The target was a TIGR00725 family protein from Deferribacterales.

Target sequence: MKTVSIIGQSIYNEEICQIAETTGEIMAQKGYAVTTGGLSGVMEYALKGAKNYNGITIGIIPSYNKNDANKYCDIIIPTGLNHARNILVVSSGDIVISIGGEFGTVSEIAIALKMNKPLYSYKSPFDHKNNFLDKYQFLQTIRAL

Starting minibinder sequence: MIYEELLPELPEEERDALAFALELQADDPDSEEIEEAIASGSRNYIRRHPGLNSPAARRILAQ

Every structure and binding outcome here was predicted by computer, and none was measured.

## Trial 1: Position 37

Ala37Tyr made predicted binding weaker. In the binder's third helix, Ala37 had nestled against the target's Ala110 and Phe126. With tyrosine there, the complex could not be modelled with confidence, which suggested that a space suited to a methyl group had no room for a ring. The starting design remained the incumbent.

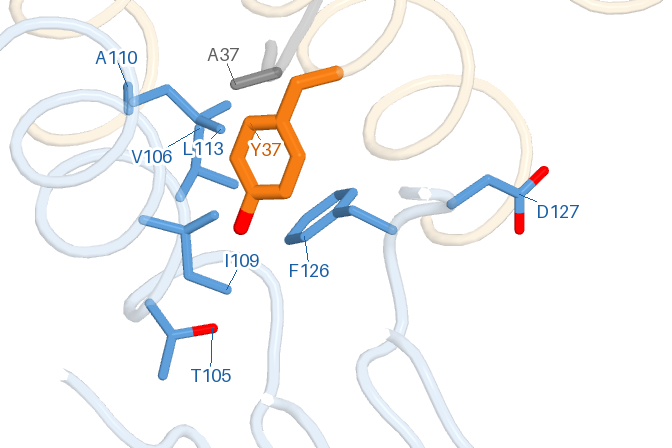
Ala37Tyr near the target's Ala110, Leu113 and Phe126, with the old side chain in gray, the new one in orange and target residues in blue. The close-ups each come from a single predicted structure, whose polar contacts are dashed; the text goes by what most predictions agree on, which may be fewer bonds.

## Trial 2: Positions 2 and 52

Introducing Ile2Val + Leu52Ile gave a large improvement in predicted binding. Both positions lay in binder loops, and neither held a steady contact with the target before or after. Elsewhere, the binder's Glu36 stopped resting on the target's Phe126. The contacts did not explain the gain, and neither swap could be credited alone. Both went into the new incumbent.

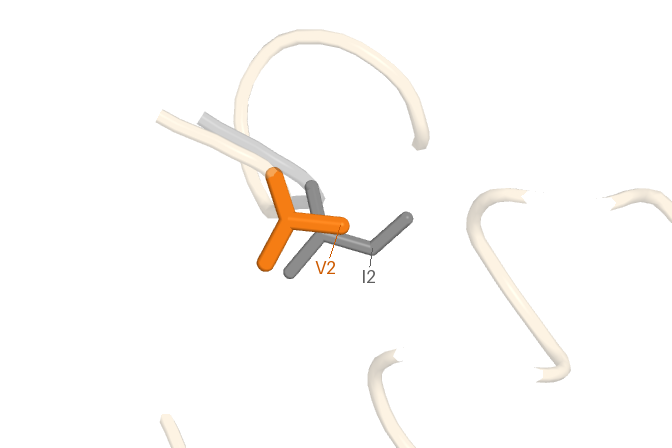
Ile2Val, with no target residue near enough to be drawn.

## Trial 3: Positions 14 and 33

Once the binder acquired Glu14Lys + Glu33Asp, the complex was predicted to be far less stable. Glu14, in the second helix, had lain against the target's Glu102 and hydrogen-bonded to the backbone of Phe103. Glu33, in the third, had leaned on the target's Leu113.

A lysine near Glu102 might have looked attractive, but no reliable placement of the binder emerged. Lysine cannot accept a hydrogen bond as glutamate does, and aspartate has less reach, so either swap could have been responsible. Both were dropped.

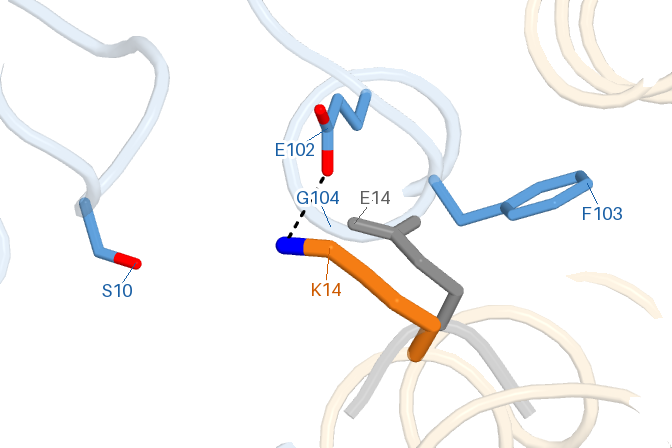
Glu14Lys beside the target's Glu102, Phe103 and Gly104.

## Trial 4: Position 28

Asp28His made computed binding stronger. Asp28, in a binder loop, had both touched the target's Lys114 and formed a salt bridge with it. Histidine kept the contact and gave up the bridge. An exposed charge pair can be worth little in water, and perhaps the ring offered the lysine's hydrocarbon stem a better surface. His28 joined the incumbent.

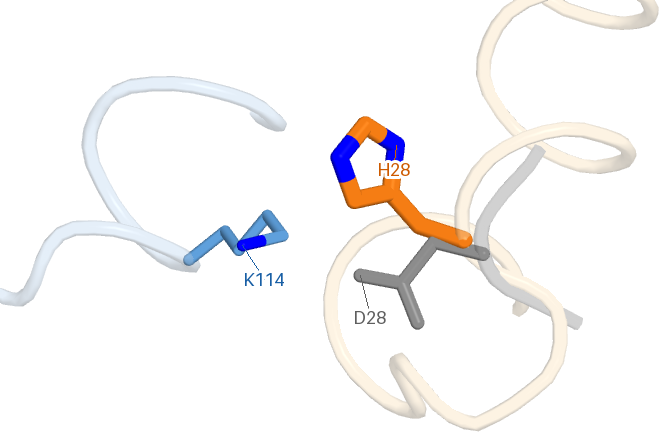
Asp28His next to the target's Lys114.

## Trial 5: Position 20

With Phe20Val came a steep decline in predicted binding. From the binder's second helix, Phe20 had reached into a patch formed by the target's His83, Ala84, Ile87 and Ser107. The valine design had no dependable bound structure. Valine is hydrophobic too, but it was probably too short to fill the site, and phenylalanine stayed.

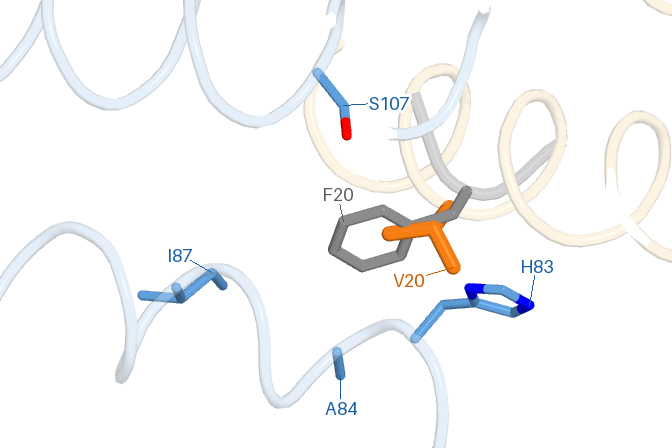
Phe20Val facing the target's His83, Ala84, Ile87 and Ser107.

## Trial 6: Position 21

When the binder took on Ala21Leu, the modelled complex became more stable. Ala21, also in the second helix, had only grazed the target's Ser107. Leucine settled against both Ser107 and Val106, apparently filling spare room with a nonpolar side chain that also suits a helix. This design became the incumbent.

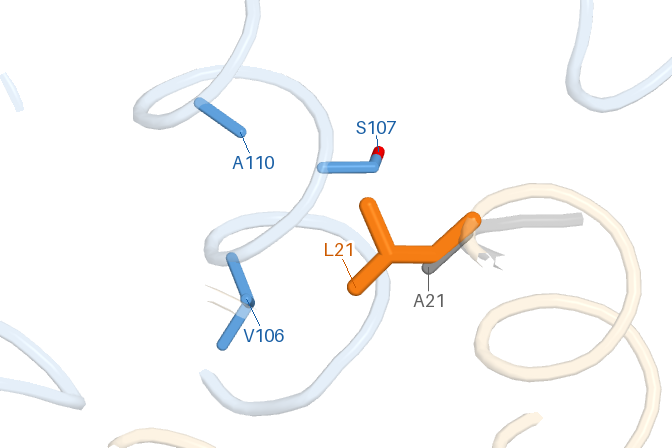
Ala21Leu near the target's Val106, Ser107 and Ala110.

## Trial 7: Positions 41 and 42

Gly41Phe + Ser42Trp made predicted binding much weaker. In the binder's third helix, Gly41 had skimmed the target's Phe103, Val106, Pro125 and Phe126, while Ser42 rested on Phe103. With both rings added, the binder could no longer be placed confidently. Crowding was a plausible cause, since a glycine so near the target may leave little clearance, but the two effects could not be separated. Neither swap was kept.

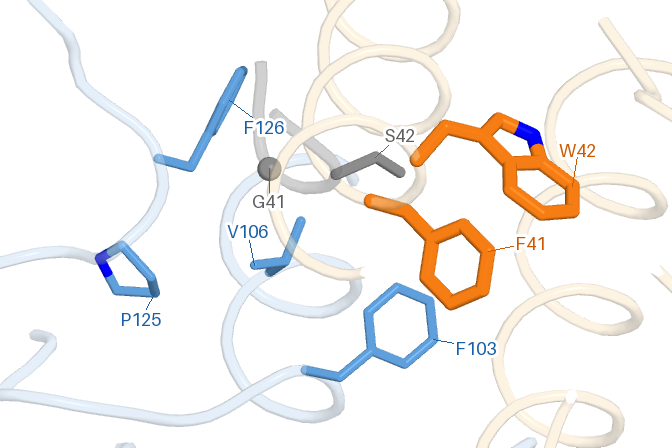
Gly41Phe + Ser42Trp among the target's Phe103, Val106, Pro125 and Phe126.

## Trial 8: Position 18

Introducing Leu18Val brought no real shift in predicted binding. Valine met the target's Phe103 from the second helix just as leucine had, and the binder's Glu14 picked up packing against the same ring. A smaller hydrophobic side chain seemed sufficient here but offered no advantage, so the incumbent stood.

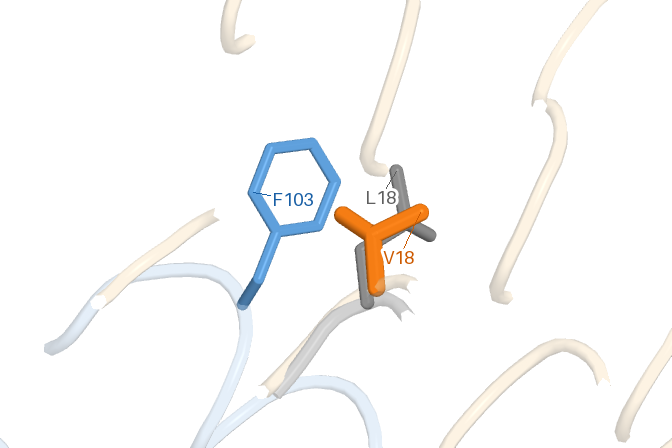
Leu18Val beside the target's Phe103.

## Trial 9: Positions 17 and 42

With Ala17Glu + Ser42Leu in the binder, the complex was expected to be far less stable. Ala17, in the second helix, had touched the target's Phe103. Glutamate kept that contact, reached His83 and Gly104, and hydrogen-bonded to His83. Leu42 lay on Phe103 as serine had, and the binder's Glu14 also gained packing there.

The richer contacts did not account for the loss. Partly burying a charge at 17 or adding bulk at 42 might have been costly, and both swaps were discarded.

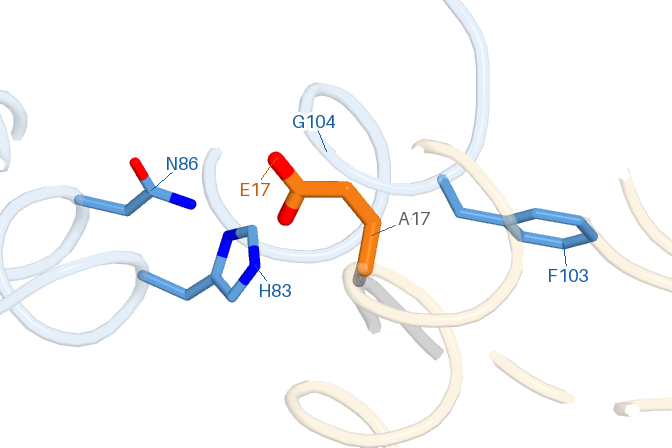
Ala17Glu near the target's His83, Asn86, Phe103 and Gly104.

## Trial 10: Position 34

Ile34Thr weakened computed binding sharply. Ile34, in the third helix, had only brushed the target's Ala110 and Lys114, yet the threonine design yielded no trustworthy complex. Such light contacts hardly explained the result. Isoleucine may have been supporting the binder's own fold, a job for which a smaller, polar residue is less suited. It was retained.

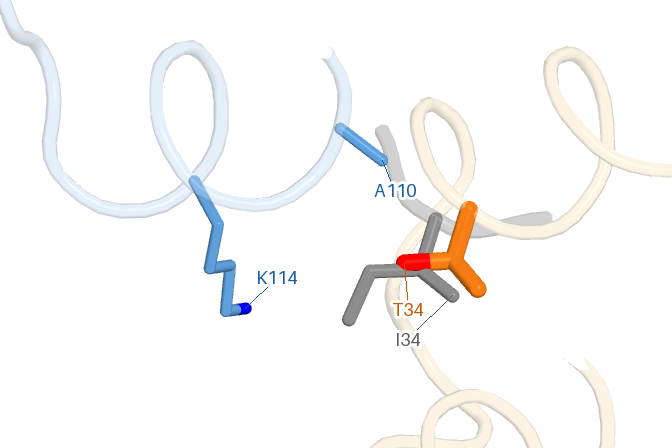
Ile34Thr near the target's Ala110 and Lys114.

## Trial 11: Position 44

Putting in Asn44Tyr produced a large decline in predicted binding. Asn44, in the third helix, had hydrogen-bonded to the backbone of the target's Pro125, whereas tyrosine merely lay against that proline. The binder's Glu14 and Glu36 gained packing on the target's Phe103 and Phe126 respectively, but Glu14 also came close to the like charge of Glu102. The lost bond and that repulsion probably outweighed the added packing, and the incumbent held.

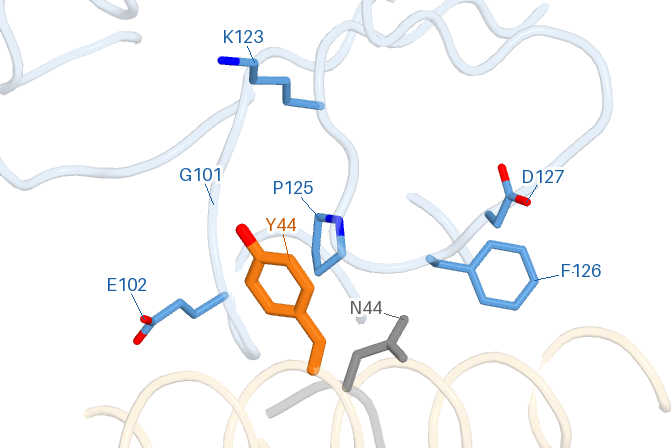
Asn44Tyr beside the target's Glu102, Pro125 and Phe126.

## Trial 12: Position 13

Given Glu13Met, the binder formed a complex predicted to be less stable. In the incumbent, Glu13 of the second helix made only glancing contact with the target's Ser10, while methionine rested on Ile11 instead. That new hydrophobic contact did not explain the decline, though a charged residue may simply have suited the edge of the interface better. Glu13 stayed.

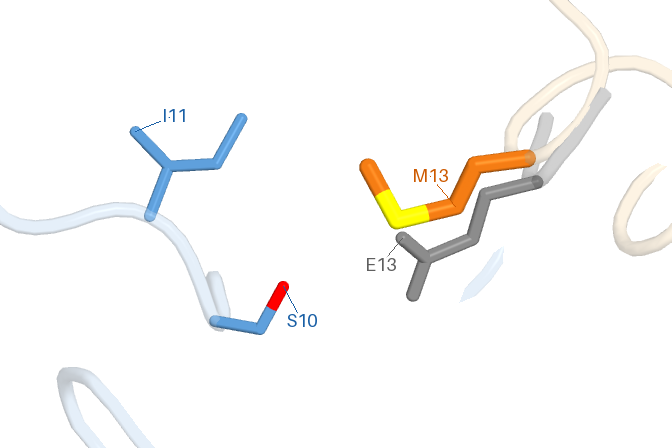
Glu13Met near the target's Ser10 and Ile11.

## Trial 13: Position 14

Glu14Asp made modelled binding weaker. The binder's glutamate had lain along the target's Glu102 and hydrogen-bonded to the Phe103 backbone. Aspartate, with the same charge but one carbon fewer, scarcely reached either residue and lost the bond. Length evidently mattered here, so charge alone was not enough, and the swap was set aside.

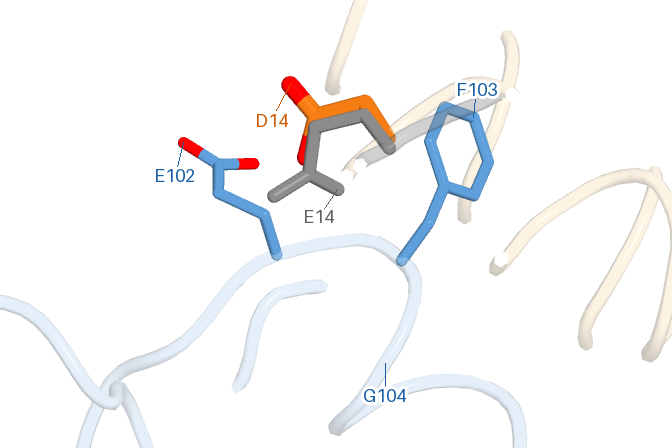
Glu14Asp beside the target's Glu102, Phe103 and Gly104.

## Trial 14: Positions 18 and 20

Introducing Leu18Phe + Phe20Trp gave an improvement in predicted binding. Phe18 met the target's Phe103, as leucine had. Trp20 kept the contacts with His83, Ala84, Ile87 and Ser107 and extended to Asn86 and Ile111, while the binder's Ser42 eased away from Phe103.

Fuller coverage by the larger ring would fit the earlier loss with valine at 20, but tryptophan was never tried alone, so the gain belonged to the pair. Both entered the incumbent.

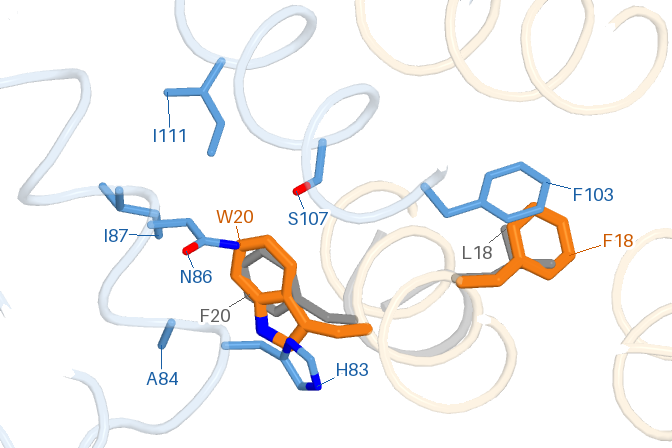
Leu18Phe + Phe20Trp with the target's His83, Ala84, Asn86, Ile87, Phe103, Ser107 and Ile111.

## Trial 15: Position 18

After the binder acquired Phe18Tyr, the computed complex was about as stable as before. Tyrosine still lay on the target's Phe103, and its hydroxyl made no new bond to the target. The binder's Glu14 gained packing on Phe103, while Trp20 lost touch with the target's Asn86. Position 18 again looked tolerant, and the incumbent kept phenylalanine.

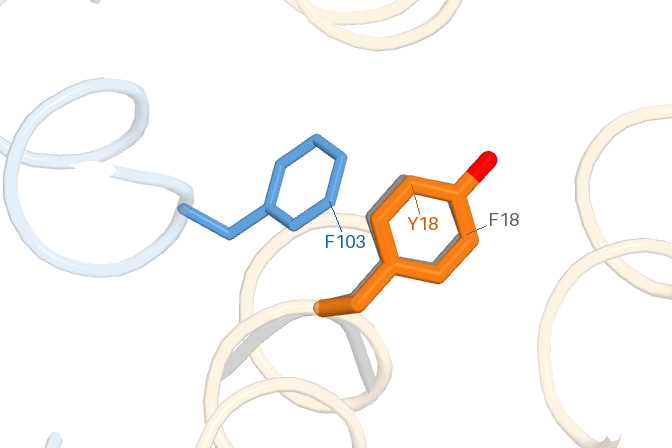
Phe18Tyr next to the target's Phe103.

## Trial 16: Positions 40 and 42

Ser40Met + Ser42Trp made predicted binding far weaker. In the third helix, Ser40 had rested on the target's Phe126, and methionine reached Asp127 as well. Trp42 pressed on the target's Phe103, which serine had only skimmed.

The added contacts left the loss unexplained. Every design that enlarged residue 42 had fared much worse, hinting at limited room, but each had carried a second swap. Both serines stayed.

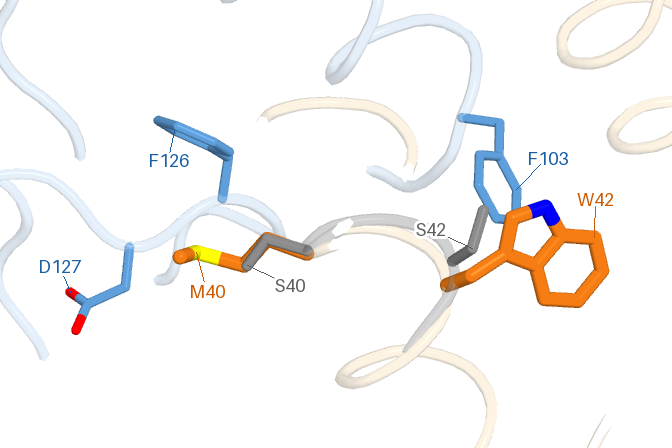
Ser40Met + Ser42Trp near the target's Phe103, Phe126 and Asp127.

## Trial 17: Position 17

With Ala17His there was essentially no shift in predicted binding. Where alanine had touched only the target's Phe103, histidine also met His83 and Gly104 and hydrogen-bonded to His83. Glutamate had made the same contacts, so size at 17 was unlikely to explain that earlier loss, leaving its charge or the accompanying Ser42Leu as suspects. Histidine's new bond may only have repaid the cost of shedding water. The incumbent kept alanine.

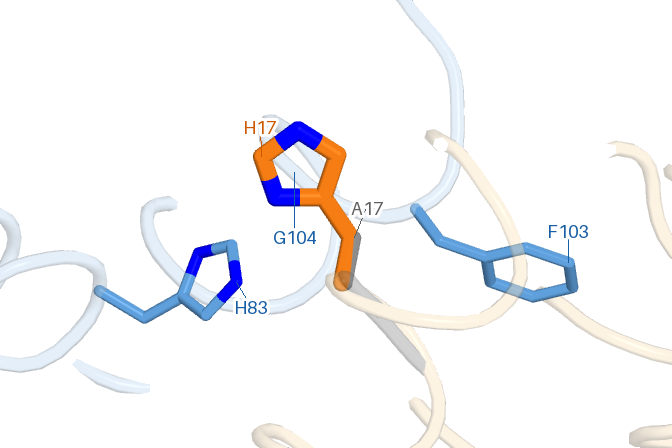
Ala17His beside the target's His83, Phe103 and Gly104.

## What the target wanted

The best design was the incumbent from trial 14, carrying Ile2Val + Leu18Phe + Phe20Trp + Ala21Leu + Asp28His + Leu52Ile. Its interface was modelled with confidence, and its predicted binding was far better than the starting design's.

Final sequence: MVYEELLPELPEEERDAFAWLLELQADHPDSEEIEEAIASGSRNYIRRHPGINSPAARRILAQ

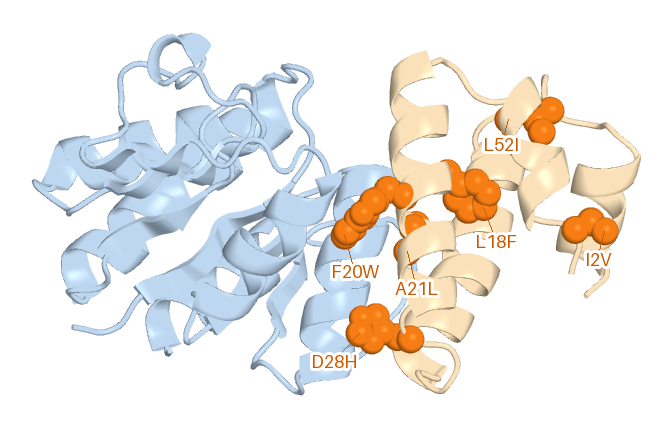
The whole final complex, with the target in pale blue, the binder in pale orange and the side chains that differ from the start as orange spheres.

The predictions favored a large aromatic at binder position 20, covering the target's patch around His83, Ile87 and Ser107, with leucine at 21 against Val106. The target's Phe103 gathered the binder's Leu10, Ala17, Phe18 and Tyr45, and position 18 accepted either aliphatic or aromatic side chains. The binder's Leu24 on Ile111, Glu33 on Leu113 and Lys114, and Arg48 in a salt bridge with Glu102 also held the final interface, though none was varied alone.

Among polar residues, the predictions favored binder side chains able to bond to the target's backbone: Glu14 to Phe103 and Asn44 to Pro125. They preferred histidine to aspartate at 28, beside the target's Lys114, and glutamate to methionine at 13. Val2 and Ile52 were favored as a pair, for reasons the contacts never showed.

The changes to avoid, by these predictions, were shortening the side chains at 14 or 20, trading Ile34 for threonine, and placing tyrosine at 37 or 44. Small residues also looked safest at 40, 41 and 42, facing the target's Phe103 and Phe126, although that evidence came only from paired swaps.